Mutations in a minibinder against a Deinococcus roseus glycosyl hydrolase

The surface covered by the binder ran from an extended stretch near the N-terminus of the target, across a tryptophan-bearing loop and a methionine-rich strand, to a short helical region near the C-terminus. The target was an alpha-amylase family glycosyl hydrolase from Deinococcus roseus, and the sequence used may represent only one domain of it. The binder had 74 residues, arranged as four strands followed by a helix. All structures and outcomes described here were computed, and none was tested by experiment.

Target sequence: MLKRRGLIALLTLALAACSQQTAPVSPSQIDQQTISGTNIDTWRKQVIYLLIPDRFSNGNTANDNAGAANCFDPASGTKFHGGDLQGVRNKISYIKSLGATTVWTTPVYKQVGLVGSSCGYHGYWANFTNNAADTSVEPKLGSSSDLTGLISDLHLPANNMKFMMDMVVNHAGYGATVASTNPTWFHSNCTGNDITCPLSGLPDFA

Starting binder sequence: GLRIESLPSMMRITGKKGPAEVYWPLARDDDGRRQLVIEVYRRGEWTRYRINADNPNVRRLFMRVLREVIAELN

Modelled complex:
């Protein structure tokens, strides 16, 4: 146990050091072209089930009060009600039984805290920070492993479902300005729990 | 040419100038090398980005594409 924990801590330091020591990626490693057609026609045939994770199903009550204070209140129409990513995972067979072939969630990344009497239960009040200690998934909705688990479950042959993630970057007025975080937001080192890791997490989706 | 192997997920990004749809199928080229093919639909046009999927920086390169798309949307 202790040696294994020491090895894990050492590997974490090595990964952080490697990430800090890696040269910047360059555009020459990306072949870019304008195209007239695409291989995405199968997406046009999908039956999409849109959900707000907070309002769908509470699969893990332990996360209800995680993260920002005063944002969990099932009696408030403008605060979190406890629905989460585990709740979505628990209900995949239900969603499939409705004839849906794709799950589309509202954004799941970290939200701002209390704004007046309201919180970002809907996912559209992003709180992007330039800090490796911040989680990329909203703590009241779960963790990055809950998100990758949901995607993996949807993709199982028995389900054969697709996943559509929503991201909104035009909302600069709620205490976290995308413009103030843009220069360094997408340059941060990837940690296992950073939402940018799952979004860029190829081959995690394969 | 490219042979598409999977296309299970996509992302819709909305900025001040409107939305973009981002897809990232995995494919193989004629030599069997894995390619990450990122296809972006915006304002009726498709842009394709191709990255060697075995590149150890493939995640950072994907994030660079996303940042460029976001910058264009704002």
């Amino acid at each position: 146990m202790l040696k294994r924990r020491g090895l894990i801590a050492l590997l974490t330091l090595a990964l952080a050091a490697c990430s800090q020591q890696t040269a910047p990626v360059s555009p020459s490693q990306i072949d870019q072209q304008t195209i007239s057609g695409t291989n995405i026609d199968t997406w046009r045939k999908q039956v999409i089930y849109l959900l707000i994770p907070d309002r769908f199903s509470n699969g893990n009550t332990a996360n209800d009060n995680a993260g920002a204070a005063n944002c969990f209140d099932p009696a408030s129409g403008t605060k979190f009600h406890g629905g989460d990513l585990q709740g979505v995972r628990n209900k995949i067979s239900y969603i499939k039984s409705l004839g849906a072939t794709t799950v589309w969630t509202t954004p799941v990344y970290k939200q701002v805290g209390l704004v007046g009497s309201s919180c970002g239960y809907h996912g559209y009040w992003a709180n992007f920070t330039n800090n490796a200690a911040d989680t990329s998934v909203e703590p009241k909705l779960g963790s990055s492993s809950d998100l990758t688990g949901l995607i993996s479950d949807l993709h199982l042959p028995a389900n054969n479902m697709k996943f559509m993630m929503d991201m909104v970057v035009n909302h600069a007025g709620y205490g976290a300005t995308v413009a103030s975080t843009n220069p360094t937001w997408f340059h941060s080192n990837c940690t296992g729990n950073d939402i940018t890791c799952p979004l860029s997490g190829l081959p995690d989706f394969a | 040419g490219l042979r598409i192997e999977s296309l299970p997920s996509m992302m819709r990004i909305t900025g001040k100038k409107g939305p973009a749809e981002v897809y990232w199928p995995l494919a193989r080229d004629d030599d069997g090398r894995r390619q990450l093919v990122i296809e972006v639909y915006r304002r009726g046009e498709w842009t394709r980005y191709r990255i060697n999927a075995d590149n150890p920086n493939v995640r950072r390169l994907f994030m660079r594409v996303l940042r460029e798309v976001i910058a264009e949307l704002n």

In the starting model, the first strand of the binder paired through its backbone with target residues F163 to V169, and the fourth strand paired with target residues D31 to I35. The binder helix lay against target V25, I30 and L199, among others. Each design was made from the best binder up to that point, called the template, and was compared with it. Mutations always refer to binder positions.

The R12K mutation was predicted to spare affinity for the target. Binder R12, in the first strand, had rested against target M164 and formed backbone hydrogen bonds with target M165 and M167. Lysine did the same, although the binder shifted on the target. Strand pairing uses main-chain atoms, and both side chains are long and positively charged, which probably made them interchangeable here. The starting binder remained the template.

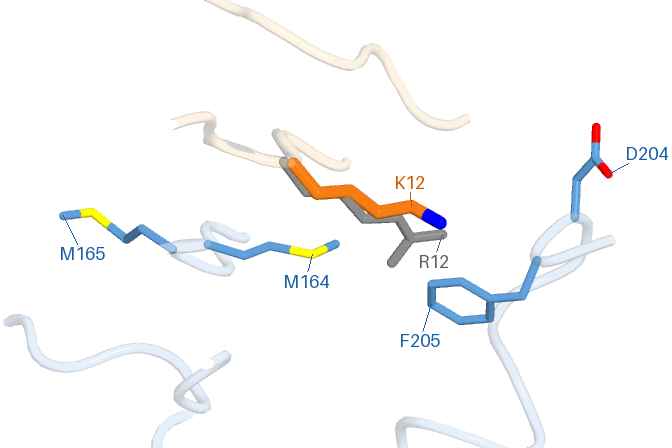
R12K near target M164 and M165, with the earlier binder superposed on the new pose, the old side chain in gray, the new one in orange and target residues in blue. Throughout, dashed lines are the polar contacts of just the one model drawn; a bond that most other predictions lack is treated as absent in the text.

The main point about M10Q was that it weakened the predicted interaction with the target. Binder M10, on the same strand, had nestled against target W43 and M164 while its backbone paired with target F163 and M165. The glutamine variant could not be placed on the target with confidence, so its contacts were unknown. Glutamine is about as long as methionine but ends in a polar amide, which plausibly suited these nonpolar neighbours poorly. The mutation was dropped.

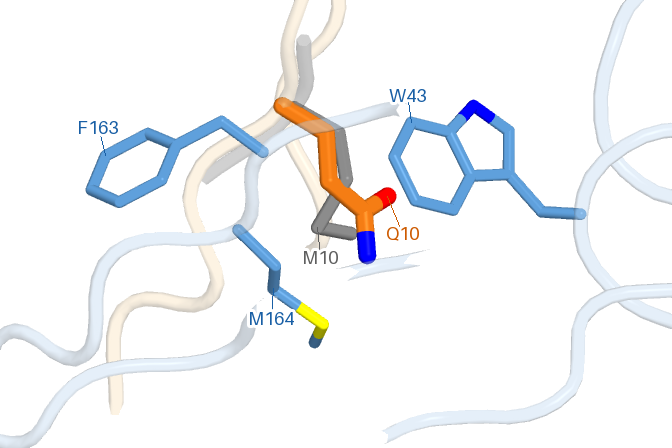
M10Q with target W43, F163 and M164.

R48M/Y49I seemed to diminish the modelled affinity. In the fourth strand, binder R48 had paired through its backbone with target Q33 and leaned on target I35, while binder Y49 lay against target I30 and Q32. No reliable binding mode emerged for the variant. It lacked both a positive charge and a broad aromatic ring, and the cost could not be assigned to either change. Neither mutation was kept.

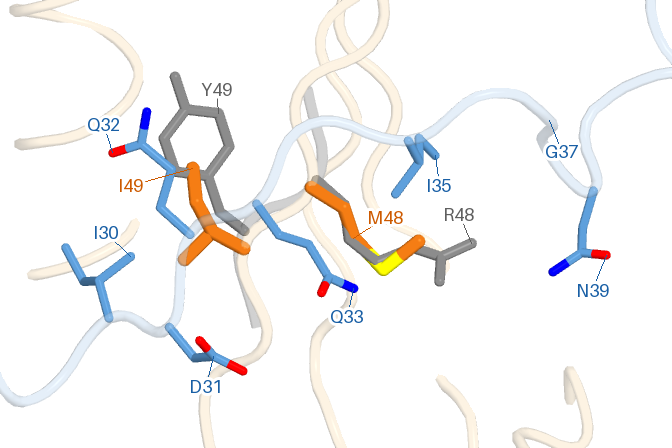
R48M/Y49I superposed on the pose of the earlier design, near target I30, Q32, Q33 and I35.

Binding to the target after T14I was, by prediction, improved. Binder T14, in the first strand, had contributed only backbone hydrogen bonds, to target M167 and V169. Isoleucine preserved these and added side-chain contact with target D166 and V168, and elsewhere binder W46 came to touch target G37. Both amino acids are beta-branched and suit a strand, but isoleucine is larger and nonpolar, so the gain probably came from extra packing on top of intact pairing. This design became the template.

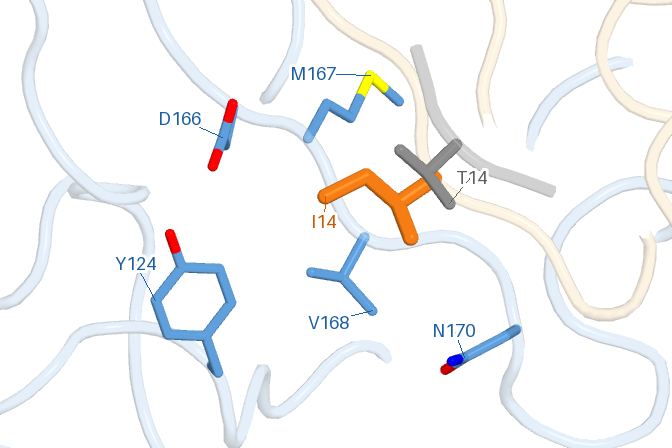
T14I with target D166, M167 and V168.

The computed grip of the W24I/L26R variant on the target tightened. In the second strand, binder W24 had lain against target L199 and L202, and binder L26 had only grazed target D204 and F205. Neither new residue made a persistent contact with the target. The binder moved, and binder M11 and R60 lost touch with target M167 and V25, respectively. These contacts did not account for the improvement, and neither mutation could be credited alone. Both were carried into the template.

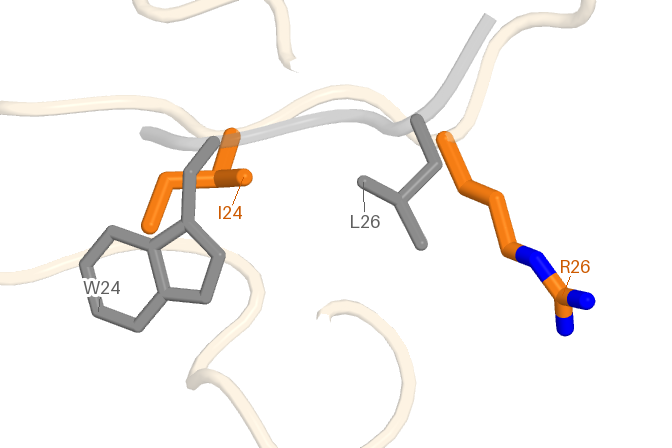
W24I/L26R with the earlier binder superposed on the new pose and no target residue near enough to be drawn.

The P25Y mutation severely compromised predicted affinity for the target. Binder P25, between the two positions just changed, had scarcely reached target N39. Tyrosine formed a hydrogen bond with that residue and packed against it and target I40. The binder shifted, however, and although its N-terminal loop picked up contacts with target N160 and K162, binder E5 lost a backbone hydrogen bond to target H155 and binder P8 left target I151 and F163. More contact at the mutated site thus did not make a better complex. The template was unchanged.

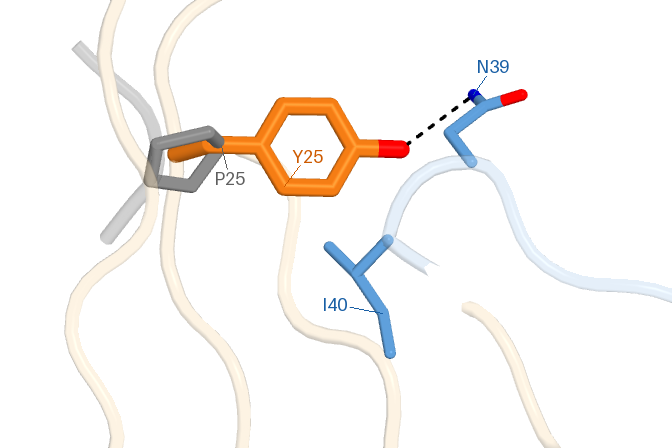
P25Y with target N39 and I40.

What mattered about S9V/E39Y was that it greatly weakened the modelled interaction. Binder S9, in the first strand, had been closely engaged, hydrogen bonding with target H155 and the backbone of target F163 and touching target W43 and K162. Valine gave up all of this and lay against target L199 in a displaced complex. In the third strand, binder E39 had touched target I35 and formed a hydrogen bond with target N39, whereas tyrosine spread over target I35, T38 and I40. The contacts of binder E5 and P8 were lost again. This design could not separate the two mutations, and it was set aside.

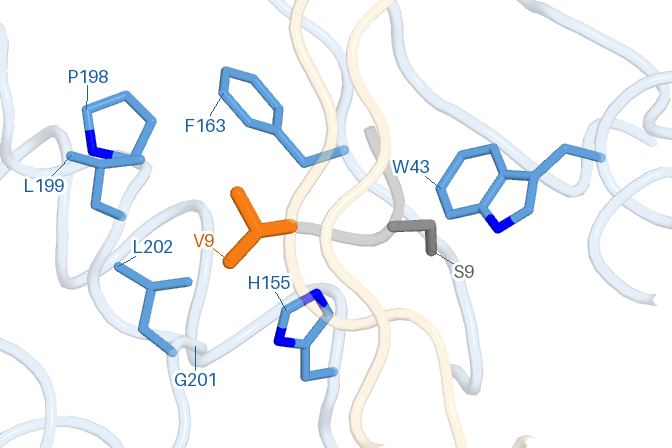
The S9V site of S9V/E39Y, with target W43, H155, F163 and L199.

S9V alone seemed to diminish computed affinity sharply. Valine lost the hydrogen bonds of the serine and merely brushed target I151 and F163, and the binder again moved, giving up the same E5 and P8 contacts. Valine has no hydroxyl, so in this template it probably removed a useful polar anchor without finding packing to replace it. The mutation was therefore enough to produce a large loss without E39Y, and the template stood.

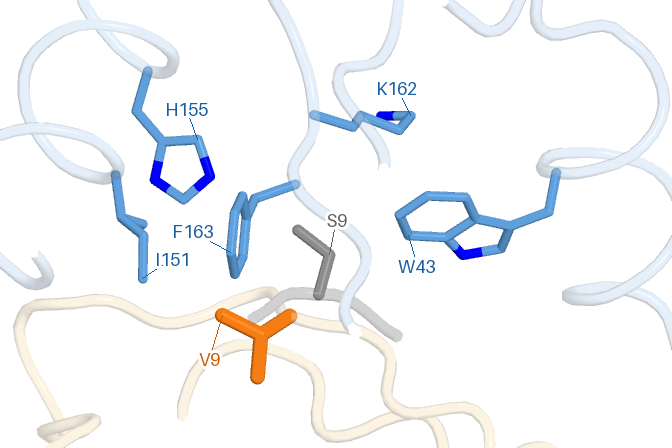
S9V with target I151, H155, K162 and F163.

Predicted binding to the target after P25Y/N74D was much reduced. Binder N74, the C-terminal residue, had formed a hydrogen bond with the backbone of target V169, and binder P25 had made only its marginal contact with target N39. The variant had no dependable placement on the target. Aspartate adds a negative charge and cannot donate a side-chain hydrogen bond as asparagine can, but P25Y had already caused a large loss by itself, so the effect of N74D remained unknown. The pair was discarded.

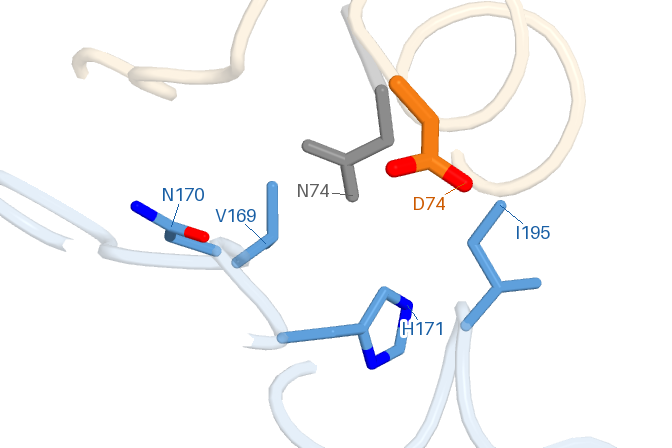
The N74D site of P25Y/N74D, superposed on the pose of the earlier design, near target V169, N170 and H171.

The modelled grip of the P25Y/E39Y variant on the target tightened. Binder Y25 reached target I40, and binder Y39 exchanged the hydrogen bond from glutamate to target N39 for a broad contact with target I35, T38 and I40. The two rings may have cooperated in covering this largely nonpolar patch. Adding E39Y reversed the outcome of P25Y, but E39Y was never tried alone, so the gain belonged to the pair. The binder also resettled, with its L7 meeting target H155 and N160 and its P8 meeting target K162. The same E5 and P8 contacts disappeared as before, so their loss could not by itself explain the earlier declines. This design became the template.

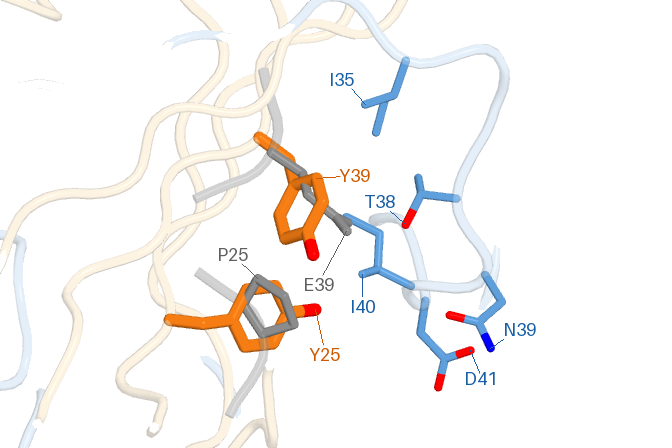
P25Y/E39Y with target I35, T38, N39 and I40.

The R48H mutation was predicted to compromise affinity for the target heavily. In this template, binder R48 formed a further hydrogen bond with target Q33 besides its backbone pairing, and still rested on target I35. The histidine variant yielded no trustworthy arrangement of the complex. Histidine is shorter and mostly uncharged, and probably could not supply both the reach and the polar tip of arginine. The methionine tried earlier also lacked that tip, although it had been accompanied by another mutation. Arginine was retained.

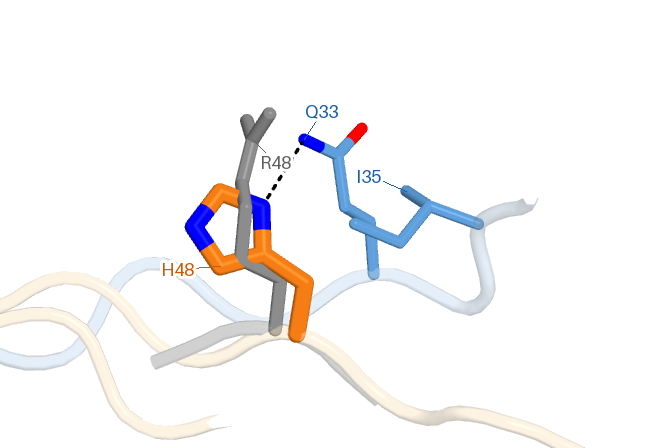
R48H with target Q33 and I35.

The notable feature of S9V, now made in the template carrying both new tyrosines, was that it strengthened the predicted interaction. Binder S9 had by then lost its hydrogen bonds and was only skimming target H155 and F163. Valine instead settled among target I151, L202 and F205, while elsewhere binder R64 lost contact with target V25. The likely reason for the reversal was that the serine no longer had a polar role to lose, and the altered binding position had brought a hydrophobic cluster within reach. S9V joined the template.

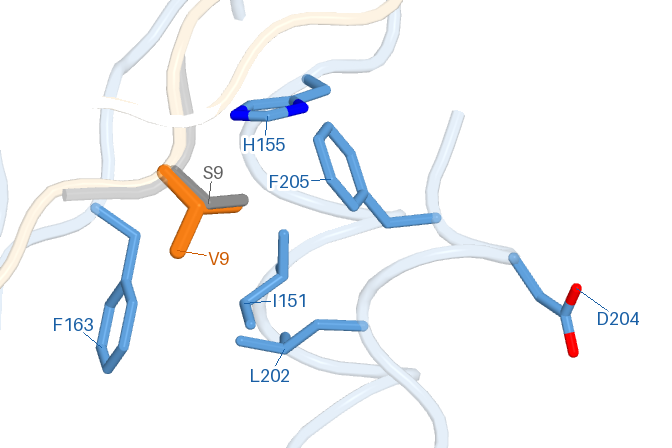
S9V with target I151, L202 and F205.

Y39R seemed to diminish the expected affinity substantially. Binder Y39 had covered target I35, T38 and I40. Arginine formed a hydrogen bond with target T38 and still touched target I40, but no longer covered target I35. The binder shifted, separating its V9 from target I151 and its E21 from target W43. A flexible, charged side chain was apparently a poor substitute for a flat ring on this patch, and tyrosine was kept.

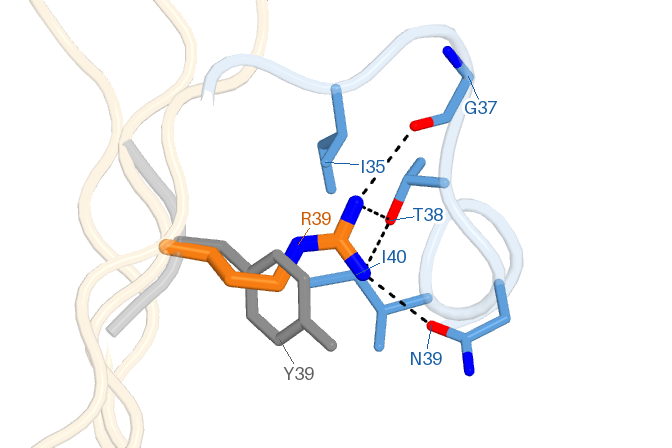
Y39R near target I35, T38 and I40, with the earlier binder superposed on the new pose.

Binding to the target after Y23F was reduced, according to the prediction. Binder Y23, in the second strand, had packed against target I40 and T42 and formed a hydrogen bond with the backbone of target W43. Phenylalanine kept the packing and extended it to target W43, but lost the hydrogen bond. Since the two residues differ only by a hydroxyl, that bond was probably worth more than the added nonpolar contact. The template was left as it was.

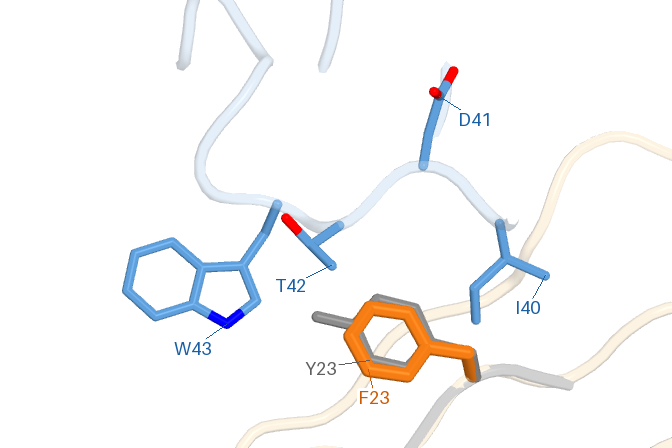
Y23F with target I40, T42 and W43.

The predicted grip of the V9N/E21F variant on the target loosened. Asparagine at binder position 9 touched target L202 and formed a hydrogen bond with its backbone, but abandoned target I151 and F205. Binder E21, in the second strand, had formed a hydrogen bond with target W43 and a salt bridge with target R44, and phenylalanine lost both while lying against target W43 and M164. Binder Y23 also switched its hydrogen bond from the backbone of target W43 to the side chain. A polar residue in a hydrophobic cluster and a nonpolar one in place of a charge partner could each have contributed. Neither mutation was adopted.

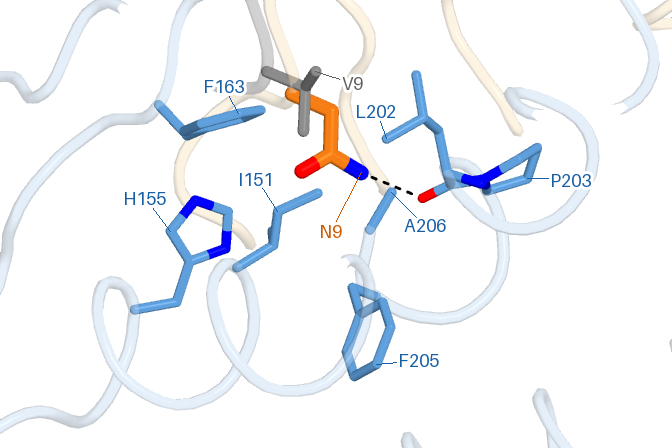
The V9N site of V9N/E21F, with target I151, L202 and F205.

The best design overall carried S9V/T14I/W24I/P25Y/L26R/E39Y. It was predicted to bind far better than the starting binder, and its interface was modelled with confidence. In this complex, binder I24 and R26 both touched target F205, and binder R26 formed hydrogen bonds with the backbone of target P203 and F205, contacts not seen when these mutations were introduced.

Final binder sequence: GLRIESLPVMMRIIGKKGPAEVYIYRARDDDGRRQLVIYVYRRGEWTRYRINADNPNVRRLFMRVLREVIAELN

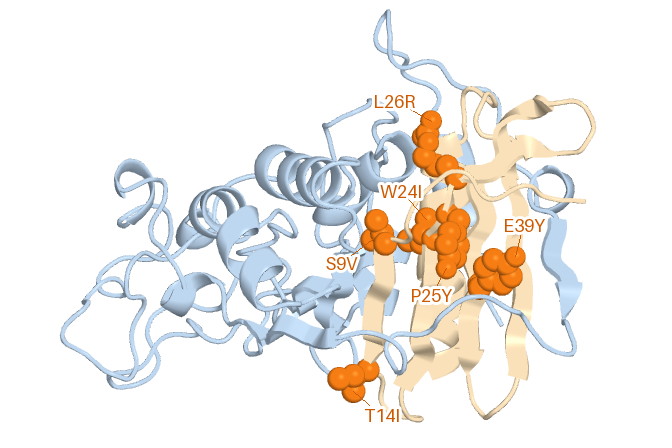
The whole final complex, with the target in pale blue, the binder in pale orange and the side chains that differ from the start as orange spheres.

The predictions favored a binder that paired its strands with target F163 to V169 and D31 to I35, while its helix, never mutated, covered target I30 and L199. On the first strand they favored nonpolar side chains at binder positions 10 and 14, methionine beside target M164 and isoleucine against target V168, with arginine or lysine tolerated at position 12. Binder position 9 preferred valine once it could reach target I151, L202 and F205, but serine while it was hydrogen bonded to target H155 and F163. The patch around target I35 and I40 favored tyrosines at binder positions 25 and 39 together, and positions 24 and 26 did better as an isoleucine and arginine pair, for unclear reasons. The polar groups worth keeping appeared to be the hydroxyl of binder Y23 at the backbone of target W43, binder R48 at target Q33 and, less certainly, binder E21 at target R44. The predictions argued against glutamine at binder position 10, arginine at 39, phenylalanine at 23, histidine at 48 and tyrosine at 25 without its partner, and against assuming that a mutation would behave the same way after the binder had moved.